A site that mixes exposed hydrophobic side chains with polar groups poses a double problem: a binder has to cover the greasy surface while compensating any hydrogen bonds to water that it displaces. The target here, a 2'-5' RNA ligase superfamily protein from Bacillota, presented such a site to a nanobody. Every structure and every effect on binding was computed rather than measured.

Target sequence: MRKDICAIWILDESTNQKLNEVRGALDVFGIEHGPIYGHITFANLIDIDVDEVLPYTRKFAQGKKSFDINCSALSLLSANCIACIPSVSRKLLRYYEEYHKEFDSYCNMWTRADLELWLPHISLYGSETEDMGAIIREMTDRFHQFKGKVVRLELSIVNENDFEIIYSYDLE

Starting nanobody: QLQLVESGGGLVQAGGSLRLSCTASGSYFLAGWFRQGPGKEREFVAVITWDGSSTYYVDSVKGRFTISRDNAKNTLYLQMNSLKSEDTAVYYCAALKSINDTREYWGKGTRVTVSS

The predicted pose of the binder on its target:
Amino acid sequence: MRKDICAIWILDESTNQKLNEVRGALDVFGIEHGPIYGHITFANLIDIDVDEVLPYTRKFAQGKKSFDINCSALSLLSANCIACIPSVSRKLLRYYEEYHKEFDSYCNMWTRADLELWLPHISLYGSETEDMGAIIREMTDRFHQFKGKVVRLELSIVNENDFEIIYSYDLE
Amino acid sequence: QLQLVESGGGLVQAGGSLRLSCTASGSYFLAGWFRQGPGKEREFVAVITWDGSSTYYVDSVKGRFTISRDNAKNTLYLQMNSLKSEDTAVYYCAALKSINDTREYWGKGTRVTVSS
């Protein structure tokens, strides 16, 4: 079965709590928001056979340990997305490169390794209609650099209006 | 949902030129051309950012192919010069609508055949 699939690192609850405190700036603008699903996408695979990707991802994940990230900056990406930008540690880069040894030709233009466009990030808010400059200014008042933690890997099928987690691995 | 329609493919002699076009139904963050030759995996050919400020090419086409865009028409172009038999492929237009969208939208493709 051929599907669009995303592979993501999942942040721990302590990291999400700190990110949600920054997202509290949205209340100033009357914007409703739920708790963050804190994650860093490291591959978006387009029109790929699930039966090939799933075993590969299981093998990739096996034995990997949870790891720290430094949540270092806020940025406005492409004018429509406010994100927390982690420092690119050796482990974060090494795992990205390891995963992309297979199937890189199926990855979308943002995540594929051969284009060198990937920027790891944790999305905080996206909009095409809100004053994103005013929002990020308010978030900056709440943001301090902090240490976060990646604790899980997820692989999900991406549908038009939802996604379905098909593999989850708690890092050791 | 973003729709993409390619045109401009055809038969051309080696050393010749073709210009491919792709019209999008709306705006996008990144767009590009990909190709799939007989019995080969699909490969990227060229990618351009929305504002046209950055372009990226696979090494085998650098200096011969030029990607460009017309934002008023939501149209992407691939000018292909000095064509070689190795350039024979189905060429696909693709677009990523936003930085956080997993999905990438694809046209149906246009066939380019380079005869020797």

Numbering runs sequentially along each chain, without an antibody scheme. In the starting model, the binder's CDR1 and framework lay mainly against target Met109, Trp110, Leu115 and Leu117, while CDR3 reached across to several strands. Each mutant carried one binder substitution and was compared with the incumbent, the best design up to that point.

The first substitution, R103N, shortened a CDR3 arginine that rested against target Glu160. The mutant looked like a large step backward in predicted binding. It could not be placed reliably on the target, so its contacts were unknown. Arginine's reach and positive charge may have mattered beside this acidic residue.

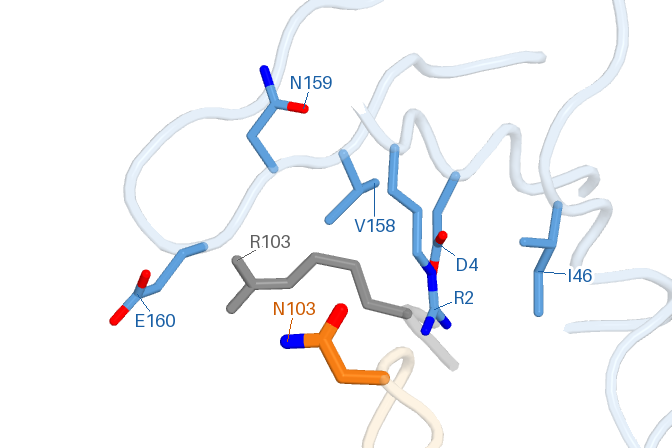
R103N near target Asp4, Val158, Asn159 and Glu160, with the old side chain gray, the new one orange and target residues blue. The close-ups each come from a single predicted structure, whose polar contacts are dashed; the text goes by what most predictions agree on, which may be fewer bonds.

I99V removed one carbon from a CDR3 isoleucine lying against target Leu77, Cys81 and Trp110. With this substitution, predicted binding went up, and it was carried forward. Valine kept the same partners, so the contacts did not explain the gain; perhaps the smaller side chain fitted with less strain.

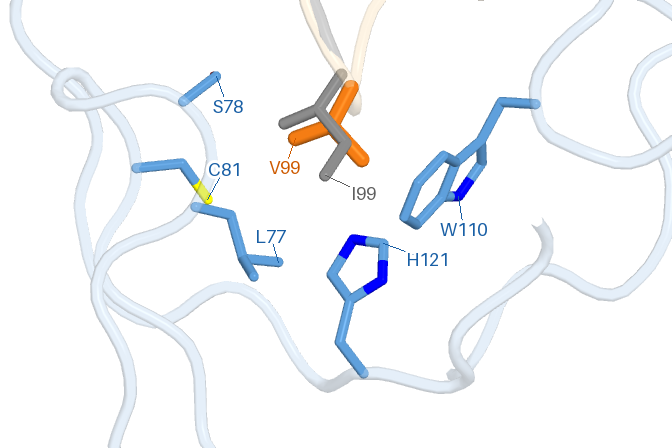
I99V among target Leu77, Cys81, Trp110 and His121.

N100V replaced the neighbouring asparagine, which hydrogen-bonded to target His121 and Ser123. The variant was predicted to bind far less tightly than the incumbent, and no dependable arrangement emerged. Valine's side chain cannot form hydrogen bonds and would probably have left these polar groups unsatisfied.

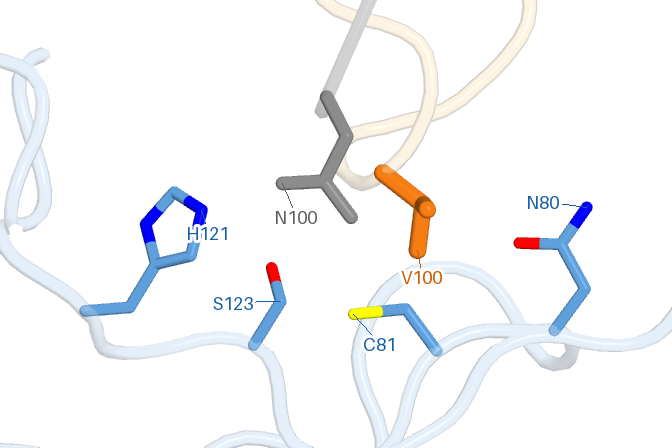
N100V beside target Cys81, His121 and Ser123.

T102P changed a CDR3 threonine that hydrogen-bonded to target Asn44, touched Val158 and bonded through its backbone to Asn108. In the model this looked like an improvement, and it joined I99V in the incumbent. Proline gave up the Asn44 hydrogen bond but kept the other contacts and reached target Phe163. Binder Val47 also gained contact with target Leu117, and binder Leu96 with target Asn108. Added nonpolar contact and a stiffer loop plausibly outweighed the lost bond.

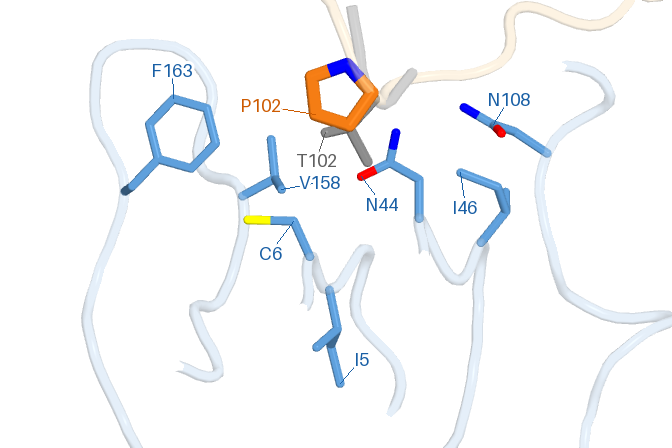
T102P among target Asn44, Asn108, Val158 and Phe163.

F29Y added a hydroxyl to a CDR1 phenylalanine that leaned on target Ser78 and Trp110. Predicted binding fell sharply, and the model found no convincing complex. The hydroxyl may have lacked either room or a hydrogen-bonding partner.

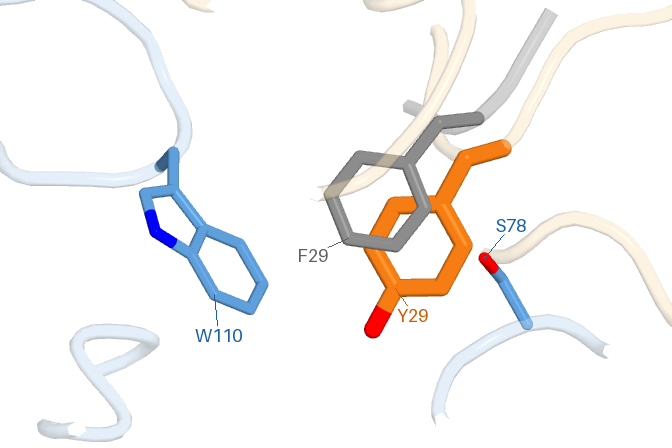
F29Y beside target Ser78 and Trp110.

T49S removed a methyl group from a CDR2 threonine that only grazed target Leu117. This variant was expected to bind much less tightly than the incumbent, and its placement was uncertain. So marginal a contact did not explain the loss; the branched side chain may have supported the binder's own structure.

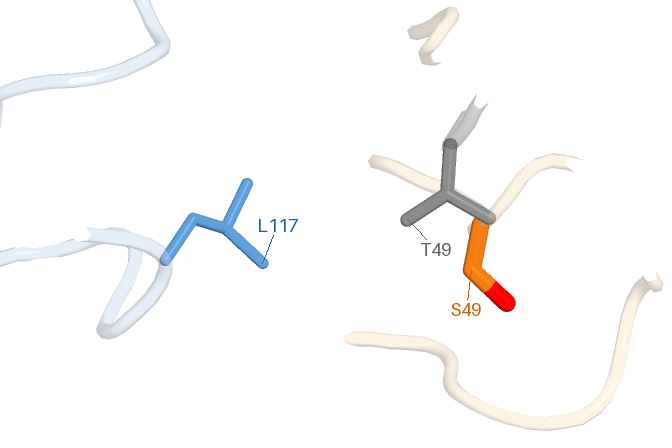
T49S near target Leu117.

T49I exchanged the same threonine, at the fringe of target Leu117, for isoleucine. The prediction looked like a wash, and threonine stayed. Isoleucine likewise just brushed that leucine. Together with the serine result, this suggested that branching at the beta carbon mattered more than the hydroxyl.

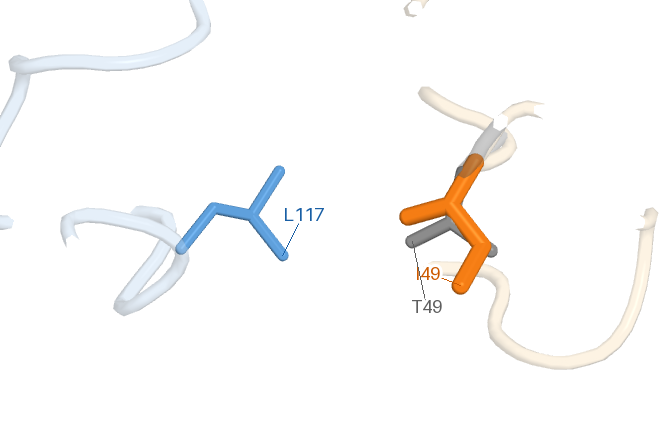
T49I near target Leu117.

R103N was then tried on the incumbent carrying Val99 and Pro102, where the arginine lay against target Val158. Computed binding again dropped steeply, with no trustworthy placement. The nearby substitutions had apparently not made the long, charged side chain dispensable.

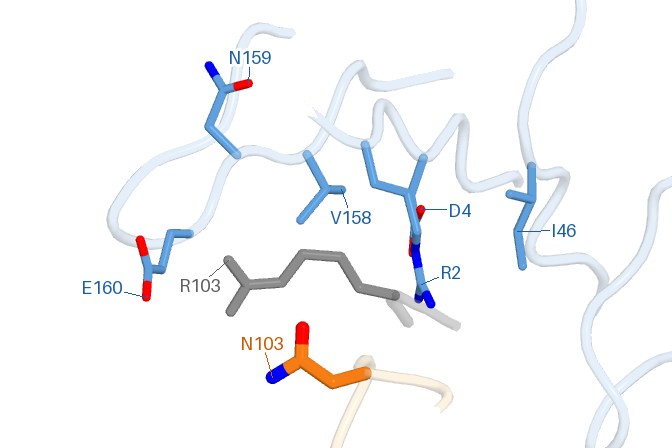
R103N near target Ile46, Val158, Asn159 and Glu160.

F29I put a branched aliphatic side chain in place of the ring touching target Ser78 and Trp110. The modelled complex was less tight than the incumbent's. Isoleucine still met Ser78 but no longer reached Trp110, and the contacts of binder Val47 with target Leu117 and binder Leu96 with target Asn108 disappeared. Aromatic packing probably helped seat the wider interface.

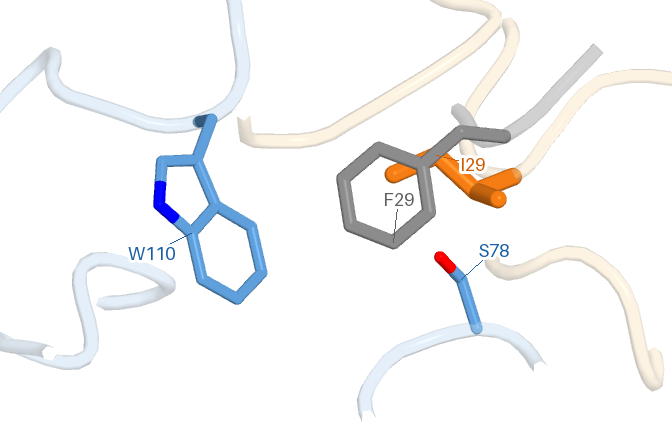
F29I beside target Ser78 and Trp110.

L96N replaced a CDR3 leucine that sat against target Asn108, Met109 and Trp110 with a polar residue of similar size. The mutant looked like a step forward in predicted binding and became the incumbent. Asparagine hydrogen-bonded to Asn108 and to the backbone of Met109 and Trp110. Binder Val99 gained contact with target His121, while binder Pro102 lost its backbone bond to target Asn108. The amide likely satisfied backbone groups that leucine had merely covered: even a loop with hydrophobic side chains can offer a polar edge.

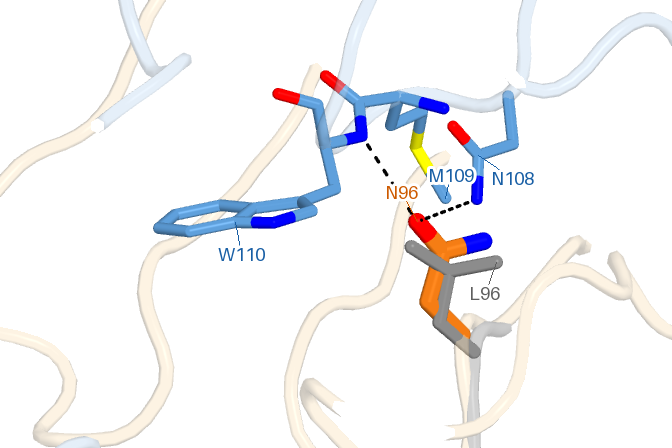
L96N against target Asn108, Met109 and Trp110.

N100D introduced a negative charge at the asparagine that now hydrogen-bonded only to target Ser123. Predicted binding stayed about flat, and asparagine was retained. Aspartate preserved the bond, which valine could not have made, suggesting that a small hydrogen-bonding group mattered more here than its charge.

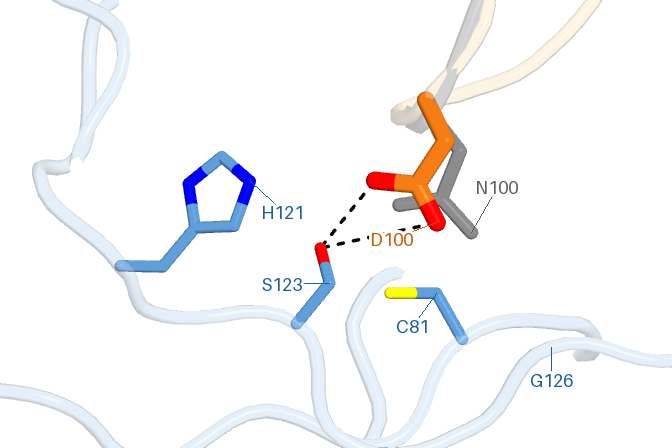
N100D near target Cys81, His121, Ser123 and Gly126.

A94S added a hydroxyl at the base of CDR3, where alanine scarcely met target Met109. The variant was predicted to bind far more weakly than the incumbent. Serine made equally little contact, but binder Asn96 lost its hydrogen bond to target Asn108. The hydroxyl may have disturbed the loop's footing, although the contacts hardly accounted for so large a loss.

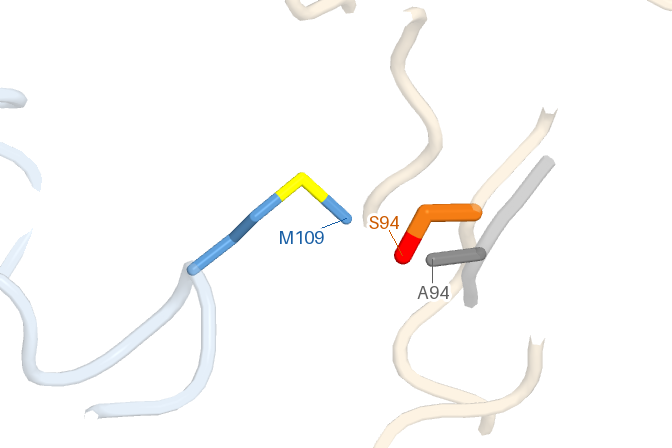
A94S near target Met109.

R103Y replaced the arginine, which by now touched target Val158 and hydrogen-bonded to the backbone of Asn159 and Glu160. In the model this looked like a major setback, and no reliable complex formed. With both asparagine and tyrosine faring poorly, the position seemed to need arginine's flexible reach and charged, hydrogen-donating tip.

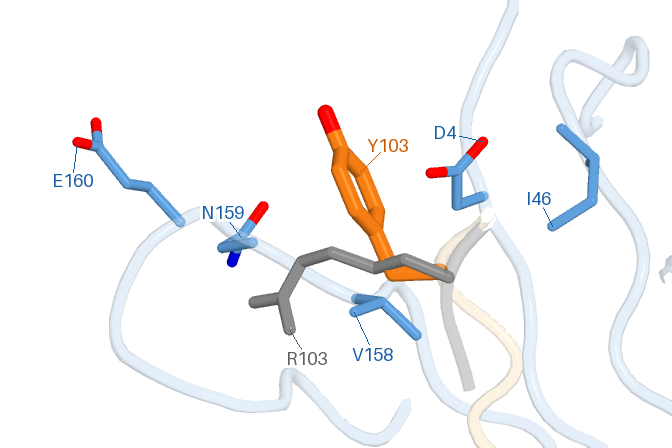
R103Y laid onto the earlier design's pose, near target Val158, Asn159 and Glu160.

F29W enlarged the CDR1 ring resting on target Ser78 and Trp110. With this substitution, computed binding went down. Tryptophan kept both partners and binder Asn100 gained contact with target Cys81, but binder Trp50 parted from target Ser78 and binder Asn96 lost its bond to target Asn108. The extra bulk probably displaced its neighbours.

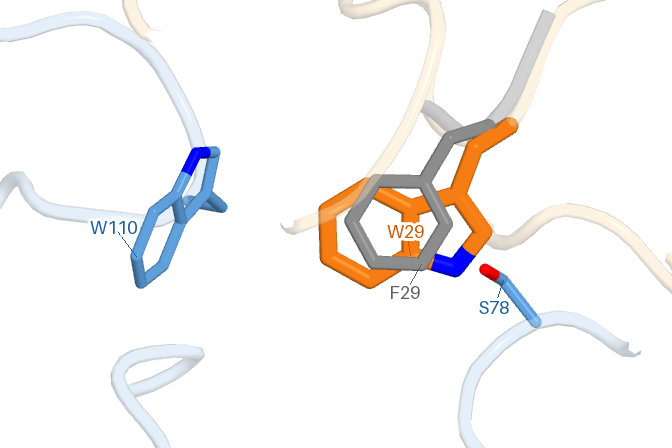
F29W beside target Ser78 and Trp110.

E104F changed a CDR3 glutamate that lay along target Ile46, Asn108 and Met109 and hydrogen-bonded to the Met109 backbone. The variant was predicted to bind far less tightly than the incumbent and could not be positioned with confidence. A phenyl ring cannot replace that bond, and its bulk may also have fitted poorly.

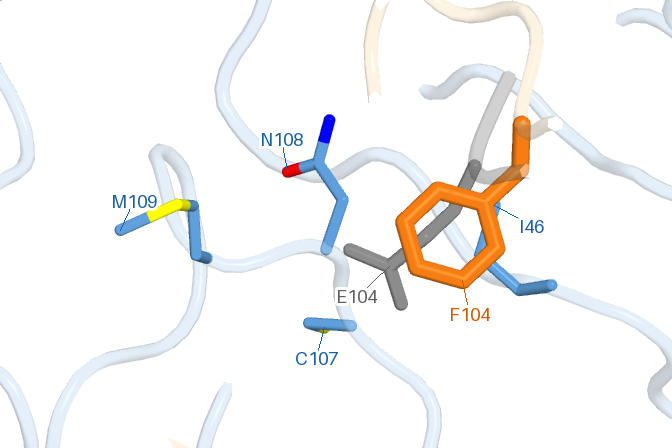
E104F among target Ile46, Cys107, Asn108 and Met109.

The best design overall combined L96N, I99V and T102P. It was predicted to bind far better than the starting nanobody, with a confidently modelled interface.

Final nanobody: QLQLVESGGGLVQAGGSLRLSCTASGSYFLAGWFRQGPGKEREFVAVITWDGSSTYYVDSVKGRFTISRDNAKNTLYLQMNSLKSEDTAVYYCAANKSVNDPREYWGKGTRVTVSS

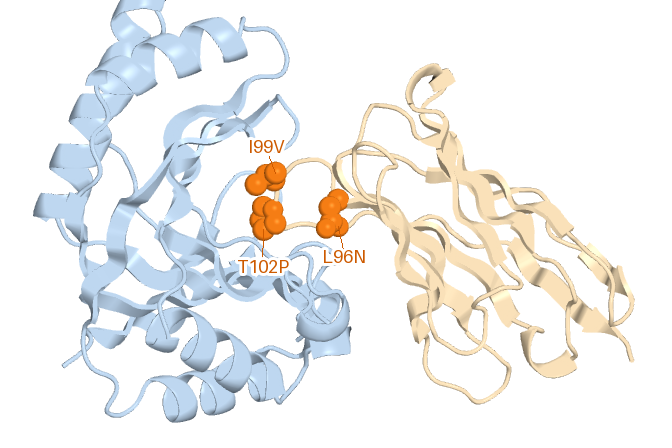
The whole final complex, with the target pale blue, the binder pale orange and the side chains that differ from the start as orange spheres.

The predictions favored a binder that met both the hydrophobic side chains and the polar backbone of the target's Asn108 to Trp110 loop. Binder Phe29, Leu30, Phe34 and Val47 covered target Met109 and Trp110, and binder Phe44 and Tyr56 extended that cover to target Leu115 and Leu117, although of these only position 29 was varied. Binder Asn96 and Glu104 supplied the hydrogen bonds to the loop's backbone. Elsewhere in CDR3, the preferred side chains were a compact hydrophobe at 99, asparagine or aspartate at 100, proline at 102 and arginine at 103.

The predictions argued against replacing the binder's hydrogen-bonding residues at 100 and 104 with hydrophobes, trading Arg103 for a short amide or an aromatic ring, and exchanging Phe29 even for close relatives. They also disfavored serine at two binder positions that hardly met the target, preferring a beta-branched residue at 49 and alanine at 94.